The binder covers a largely hydrophobic surface on an AcrR family transcriptional regulator from Actinoplanes, formed by several helices and an adjoining loop, with charged residues around its edges. The binder is a 93-residue miniprotein that lays its first and third helices across this surface.

Target sequence: MAGTGAEDVREAVVRAAIPLLGEFDTLTTARIAGAARVDEAELLAVFADKEAVLRACVTAVTARVAAAMDVDGAVRELESVSVAQPLVARLVEVLGILDDYYRRVRADLGAFEREVITGTVEVPDGSLPSRQDLRVISDLVEVRQAVTRLLEPEAARLRLPAEALAEAFLSLSRVGSRTPAEDREPVPAAQVVDLFLHGALAQSGGDGVHSG

Starting binder sequence: SHMSPKERRKQRFLDFFGLLLVLGAKFNARDIEQEAADGKSTNAEAAAEAAKELREIADDLAEKVKKNEVKFEDLVMTVRKVIAVLKKYADAQ

The predicted pose of the binder on its target:
Amino acid sequence: MAGTGAEDVREAVVRAAIPLLGEFDTLTTARIAGAARVDEAELLAVFADKEAVLRACVTAVTARVAAAMDVDGAVRELESVSVAQPLVARLVEVLGILDDYYRRVRADLGAFEREVITGTVEVPDGSLPSRQDLRVISDLVEVRQAVTRLLEPEAARLRLPAEALAEAFLSLSRVGSRTPAEDREPVPAAQVVDLFLHGALAQSGGDGVHSG
Amino acid sequence: SHMSPKERRKQRFLDFFGLLLVLGAKFNARDIEQEAADGKSTNAEAAAEAAKELREIADDLAEKVKKNEVKFEDLVMTVRKVIAVLKKYADAQ
């Protein structure tokens, strides 16, 4: 039950037209058909005009881009992190979700560019969002609020209000995932959390004066 | 610009996706307007508002596309805004 001849023509036309969309004003159905290696009559049996082709191209691309960039899915995952687990585990899970979002965005856009836009097998890293671009998700109020909620059960142990520490944690998480040239290995999540908690938690250092 | 070749490729990539999101928002606006004009919308005021919001979102992003200044944040926020408008419109039907 593979696709019909019309479905095969539709796919060929859409794939061929996407790289040409920057020239849409002068683009003709004959030129699109030539690029797709189908007869113009076959194209017109599937698409009424070039605007119908444009709409199919836009639909195909925007569905993939929207799915790749679905920030709200990552937000829902963060909001689902359980406070029943130890604080370290909560924060490690937060970093994992943020890193997974970054990895999914890069993978999906890289696959799309390779398969649809450029036809290349591999996308250079410079074309894709960097780990620094990930900061857009960590700047969202919903993300800060989710981390704040994960810190609140520990309020008696926190050196600053949970909201302030959530902002600090998210700022630190961006440093741990960022490199100046994007070549450096990311800092492991456990080390980022360990660094954060040594600064964020009230430690039993005694009430005494440092005896220098 | 003084961008490196690597940065230019990234900028072209972002601008291309920006262009496609602009077009997608405009096609959604047009479809909503056409449905209302054809008498197929059960809430013409919601249709008009949704189409207006989509065109405003598209125009804001189109300015950045025209200047070759689209950033990853612009794409993410545009997607969120379009989805929110479409959900609000669907709920009003």

All structures and binding effects described here come from computation rather than measurement. Each trial makes one or more replacements in the working design, the best binder so far, and is compared with it.

## Trial 1: K10R

Binder Lys10, in helix 1, rests against target Ser127 and forms a salt bridge with Asp133. Per the model, binding after K10R moves neither up nor down appreciably. Arginine keeps the salt bridge and hydrogen-bonds to the backbone of target Leu128, so either positive side chain seems to serve. Lysine stays.

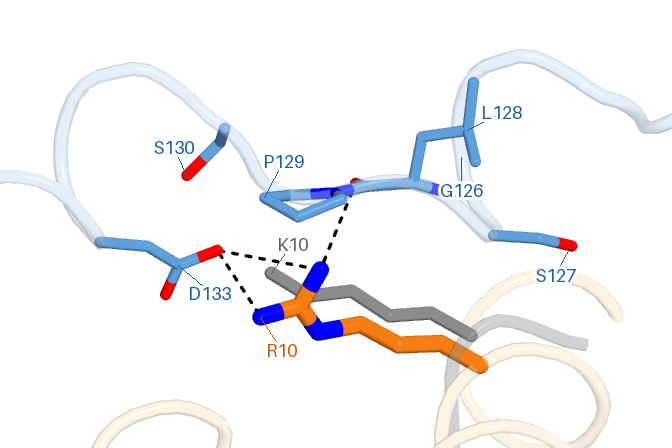
K10R, with the old side chain in gray, the new one in orange, and target residues including Ser127, Leu128 and Asp133 in blue. The close-ups each come from a single predicted structure, whose polar contacts are dashed; the text follows the consensus of the predictions, so the two can differ.

## Trial 2: L75I

Binder Leu75, in helix 3, touches target Met69. Following L75I, the complex shows improved predicted binding. Isoleucine still meets Met69, while binder Lys10 and Leu14 now reach target Leu128. Branching closer to the backbone may let the binder settle more snugly. L75I enters the working design.

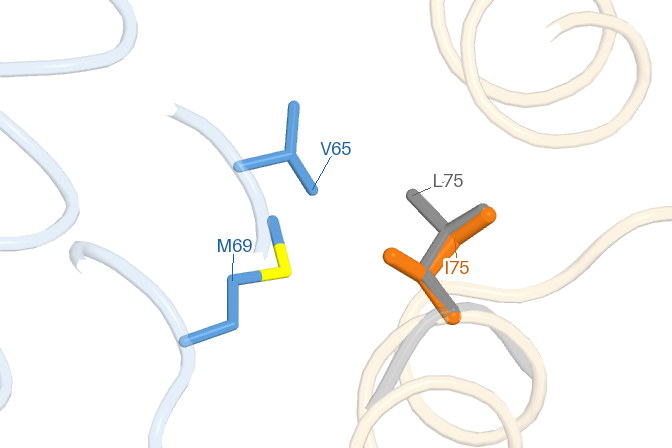
L75I beside target Val65 and Met69.

## Trial 3: F17M/R30E

In helix 1, binder Phe17 lies against target Val61, Val65, Leu109 and Phe112, while binder Arg30 pairs with target Glu51 but sits near the positive Arg55. Under F17M/R30E, interaction with the target is predicted to be favoured.

The flexible methionine keeps contact with Val65 and Leu109, and the glutamate forms a salt bridge with Arg55. Binder Arg9 also engages target Glu113 and Ile117, and binder Arg12 the backbone of target Thr118. Turning repulsion into attraction plausibly helps, but neither replacement is tested alone. Both are carried forward.

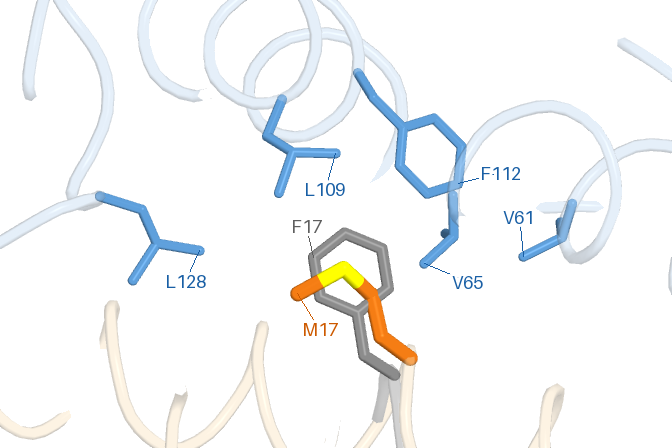
F17M among target Val61, Val65, Leu109 and Phe112.

## Trial 4: K10M/F72D

Binder Lys10 touches target Ser127 and Leu128, hydrogen-bonds to Ser130 and pairs with Asp133. Binder Phe72, in helix 3, nestles among target Met69, Val105, Leu128, Asp133 and Val136. With K10M/F72D, the predicted affinity falls sharply.

The binder can no longer be placed reliably, so its new contacts are unknown. Losing a salt bridge and putting a negative charge in a greasy pocket beside Asp133 could both be costly. The pair is dropped.

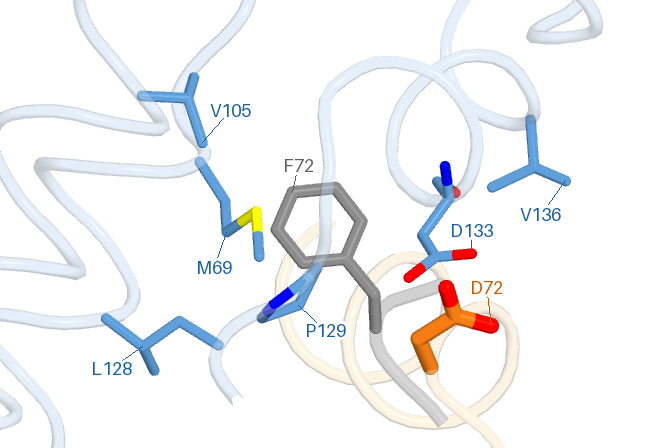
F72D with target Met69, Val105, Leu128, Asp133 and Val136.

## Trial 5: F13N/V76F

Binder Phe13, in helix 1, is surrounded by target Leu109, Phe112, Glu113, Val116, Ile117 and Leu128. Binder Val76, in helix 3, meets target Met69, Val71 and Val136. Per the model, binding after F13N/V76F stays about level with the working design.

Asparagine keeps only Ile117 of the former neighbours and hydrogen-bonds to target Ser127, while the new phenylalanine extends to target Ile137 and Leu140. A gain at one site may offset a loss at the other. Neither is kept.

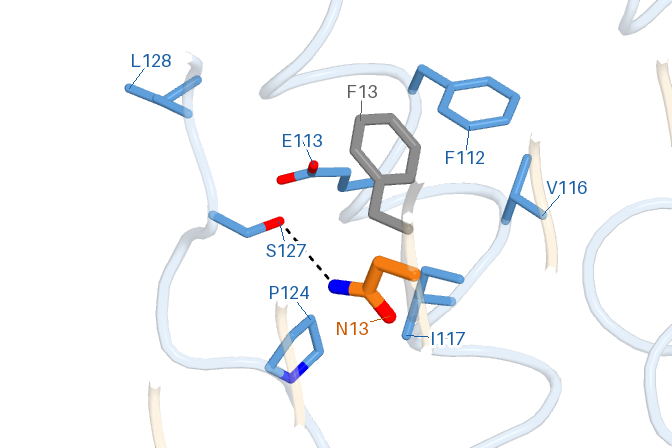
F13N near target Phe112, Glu113, Ile117 and Ser127.

## Trial 6: K6E

Binder Lys6, early in helix 1, only grazes target Val121. Following K6E, the modelled complex shows essentially unchanged binding. Glutamate makes no lasting contact, which suggests that the position is too peripheral for its charge to matter. Lysine remains.

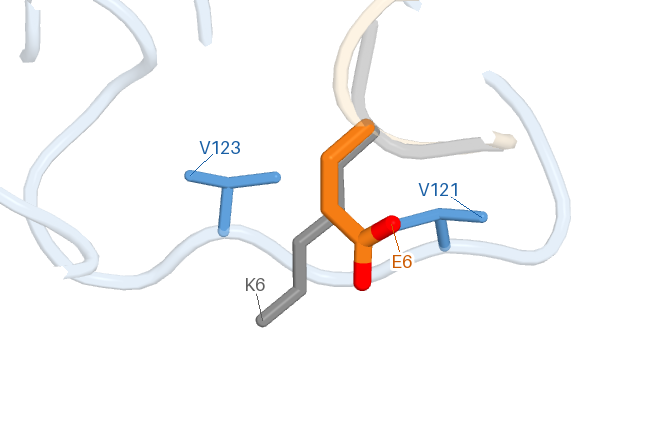
K6E near target Val121 and Val123.

## Trial 7: I75W

Binder Ile75 leans on target Met69. Under I75W, interaction with the target is expected to be disfavoured. Tryptophan reaches beyond Met69 to target Leu109 and Leu128, but binder Arg9 loses target Glu113 and Ile117, and binder Lys10 no longer lies against target Ser127. The bulky ring may gain its contacts by displacing those of helix 1. Isoleucine stays.

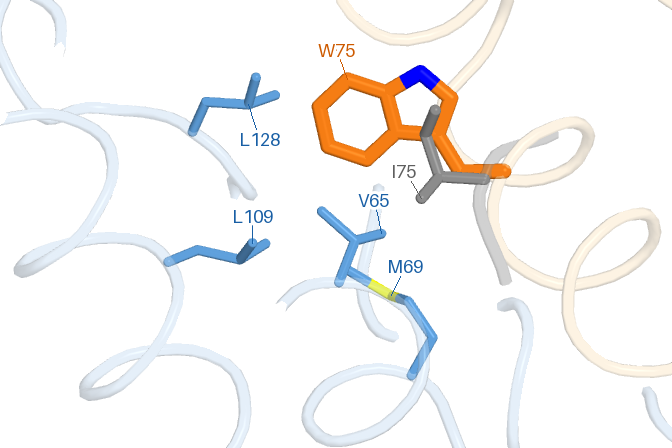
I75W with target Val65, Met69, Leu109 and Leu128.

## Trial 8: R80M

Binder Arg80, in helix 3, lies along target Val71 and forms salt bridges with target Asp72 and Glu142. With R80M, the computed affinity falls steeply. Methionine keeps the Val71 contact but cannot pair with either acid, and a new bridge from binder Lys87 to target Asp72 does not make up the difference. This acidic patch appears to need a well-placed positive charge, and arginine is retained.

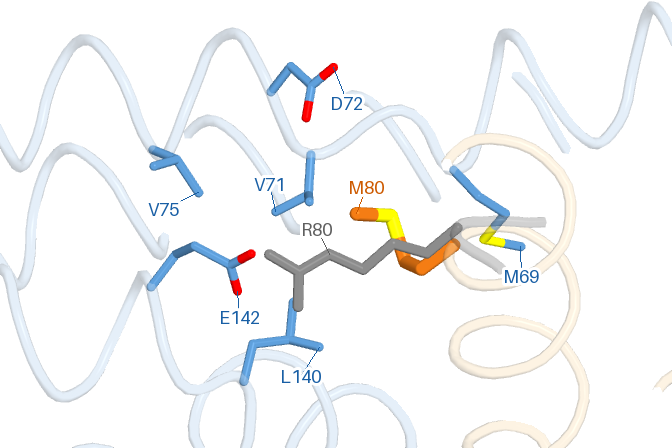
R80M beside target Val71, Asp72 and Glu142.

## Trial 9: R9K/F72W

Binder Arg9, in helix 1, pairs with target Glu113, hydrogen-bonds to the backbone of Ile117 and Val121, and touches Ile117 and Val123. Binder Phe72 occupies its pocket between target Met69 and Val136. Per the model, binding after R9K/F72W moves downward.

Lysine touches only target Pro124. Tryptophan gains target Leu109, Pro129 and a hydrogen bond to the Ser127 backbone, but gives up Val105 and Val136. The lost arginine network, the larger ring or both could be responsible. Neither replacement is adopted.

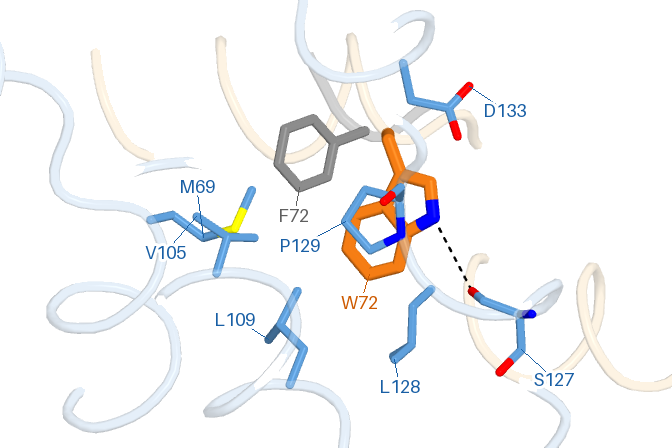
F72W among target Met69, Val105, Leu109, Ser127 and Pro129.

## Trial 10: F13R/L23F

Binder Phe13 sits in the mostly nonpolar hollow around target Phe112, and binder Leu23, farther along helix 1, touches target Val58. Following F13R/L23F, the complex shows severely impaired predicted binding.

Arginine pairs with target Glu113 and touches Ser127 but abandons the hydrophobic contacts, and binder Arg9 loses its own bridge to Glu113. The new phenylalanine keeps Val58 and adds target Leu54. The vacated hollow is the likelier cause, although the effects are not separated. Both are set aside.

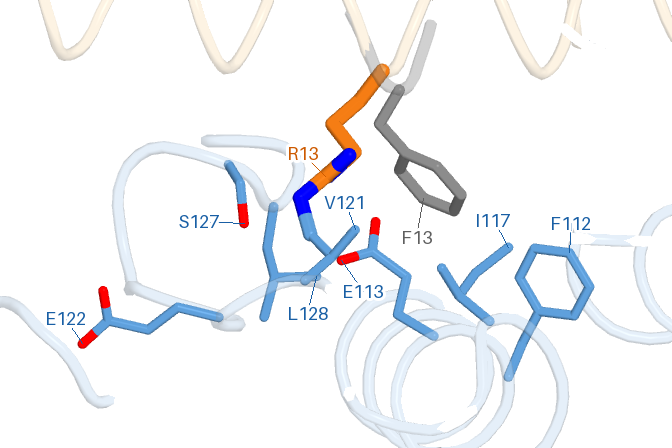
F13R near target Phe112, Glu113, Ile117 and Ser127.

## Trial 11: R12E/F13N

Binder Arg12 hydrogen-bonds to the backbone of target Thr118, while neighbouring binder Phe13 fills its hollow. Under R12E/F13N, interaction with the target is predicted to be disfavoured.

Glutamate finds no stable partner, and asparagine is left touching target Ile117 and hydrogen-bonding to Glu113. This fits the idea that V76F compensated for F13N in trial 5, though R12E may also contribute. The working design is unchanged.

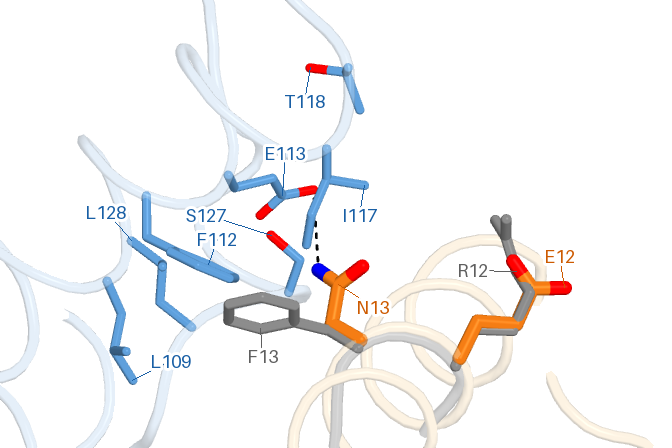
R12E/F13N with target Phe112, Glu113, Ile117 and Thr118.

## Trial 12: F13W

Binder Phe13, which spans the hollow from target Leu109 to Ile117 and Leu128, is now replaced alone. With F13W, the modelled affinity falls. Tryptophan keeps target Phe112 but otherwise meets Val123 and Pro124 in the loop, and binder Arg9 and Arg12 lose contacts nearby. The larger ring probably fits the hollow poorly, so being aromatic is not enough. Phenylalanine stays.

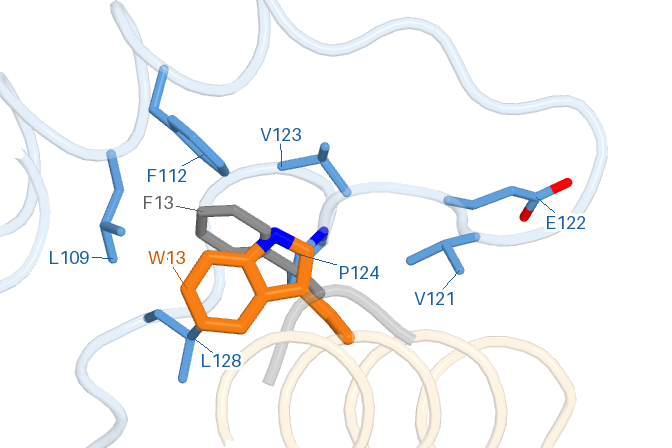
F13W near target Phe112, Val123 and Pro124.

## Trial 13: F27W

Binder Phe27, late in helix 1, covers target Arg55 and Val58. Per the model, binding after F27W hardly moves either way. Tryptophan holds these contacts and adds target Leu54. The site seems to have room for a larger ring without rewarding it, and the replacement is not kept.

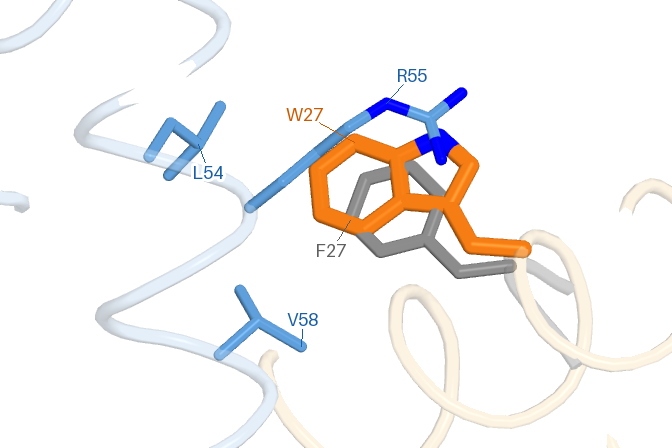
F27W against target Leu54, Arg55 and Val58.

## Trial 14: F27W/F72I

Binder Phe27 again starts on target Arg55 and Val58, and binder Phe72 in its pocket. Following F27W/F72I, the complex shows greatly impaired binding in the model.

Tryptophan makes the same contacts as before, but isoleucine reaches only target Met69 and Asp133, losing Val105, Leu128 and Val136. Since F27W alone is about neutral, F72I is the likely cause, presumably because the shorter side chain underfills the pocket. Both phenylalanines remain.

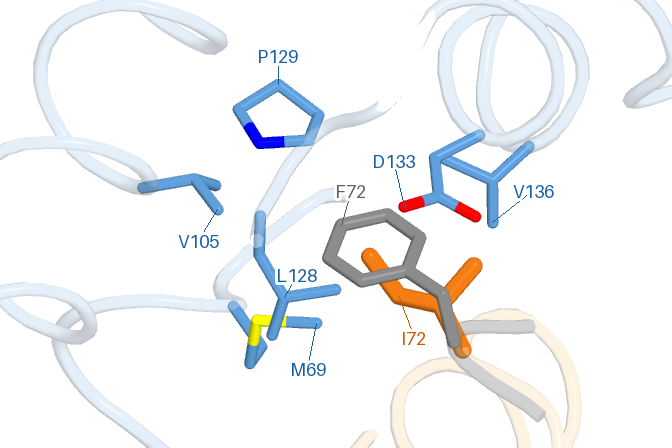
F72I with target Met69, Val105, Leu128, Asp133 and Val136.

## Trial 15: L20A

Binder Leu20, midway along helix 1, touches target Leu21 and Val61. Under L20A, interaction with the target is expected to be favoured. Alanine still meets Val61, and binder Phe16, one helical turn away, gains contact with target Leu21 and Val61. Trimming one side chain apparently gives its neighbour room to fit better. L20A joins the working design.

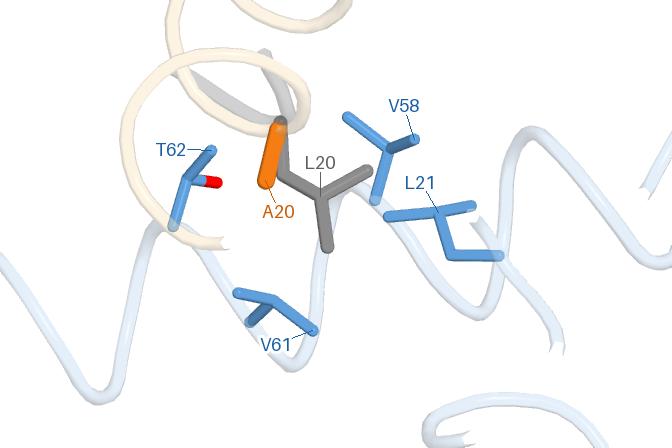
L20A near target Leu21, Val58, Val61 and Thr62.

## Trial 16: F13L/F27V

Binder Phe13 occupies its hollow, and binder Phe27 now rests on target Leu54, Arg55 and Val58. With F13L/F27V, the predicted affinity falls a long way.

Leucine retains only target Phe112, valine merely brushes Arg55 and Val58, and binder Arg9 lets go of target Ile117 and Val123. Both smaller side chains probably cover too little surface, but their shares of the loss are unknown. The pair is discarded.

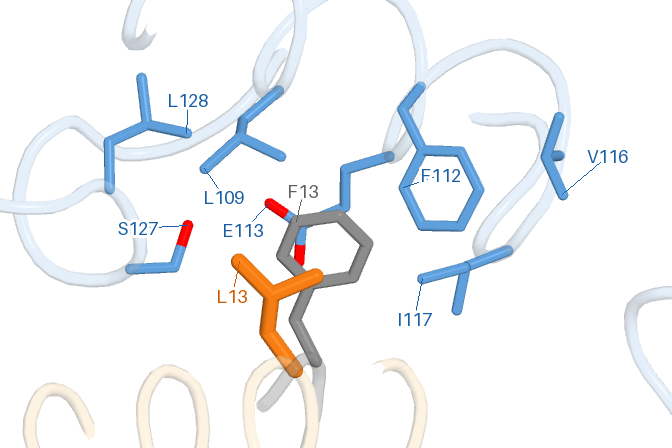
F13L among target Leu109, Phe112, Val116, Ile117 and Leu128.

## Trial 17: K6R/R12E

Binder Lys6 touches target Val121, while binder Arg12 lies on target Ile117 and hydrogen-bonds to the Thr118 backbone. Per the model, binding after K6R/R12E stays roughly where it was.

The new arginine skims target Val121, Glu122 and Val123, and glutamate keeps the Ile117 contact without the hydrogen bond. That bond seems dispensable, which points toward F13N as the main liability in trial 11. Neither replacement is carried forward.

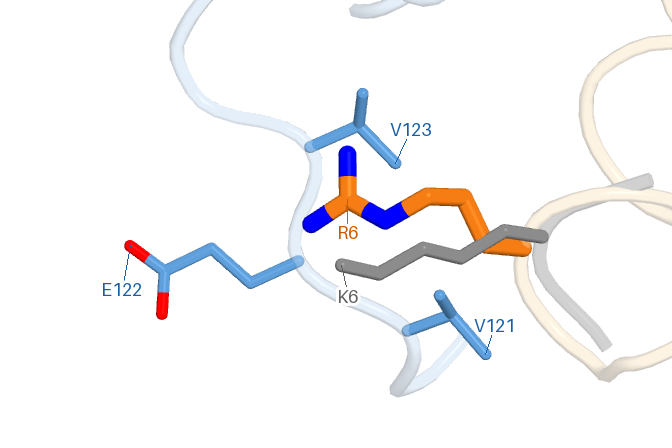
K6R beside target Val121, Glu122 and Val123.

## What this target wants from a binder

The best design of the series is that of trial 15. It carries F17M/L20A/R30E/L75I and is predicted to bind far better than the start.

Final binder sequence: SHMSPKERRKQRFLDFMGLALVLGAKFNAEDIEQEAADGKSTNAEAAAEAAKELREIADDLAEKVKKNEVKFEDIVMTVRKVIAVLKKYADAQ

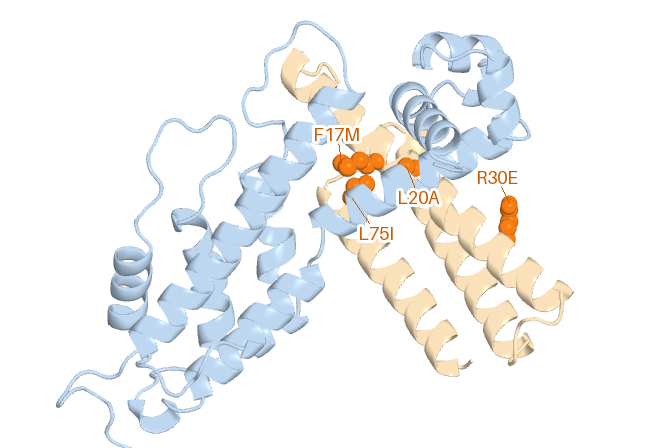
The whole final complex, with the target in pale blue, the binder in pale orange and the side chains that differ from the start as orange spheres.

The predictions favour phenylalanine at binder positions 13 and 72, the first in the hollow around target Leu109, Phe112 and Ile117, the second in the pocket lined by target Met69, Val105 and Val136. No variant with a larger, smaller or polar residue at either position comes out ahead, although most of these carry a second replacement.

Around these anchors, fit appears to matter more than bulk. Binder position 75 does better with isoleucine than with leucine or tryptophan, and position 20 better with alanine than with leucine. Position 27 accepts phenylalanine or tryptophan, and methionine is compatible with position 17.

At the edges, the predictions favour complementary charges, most clearly binder Arg80 facing target Asp72 and Glu142. The best design also sets binder Glu30 and Asp31 against target Arg55, binder Arg9 against target Glu113, and binder Lys10 against target Asp133, though their separate contributions are not established. Binder positions 6 and 12 seem to tolerate either charge. The changes to avoid are removing the positive charge at position 80, underfilling the phenylalanine sites or putting a charge in them, and adding bulk that costs helix 1 its contacts with the target's loop.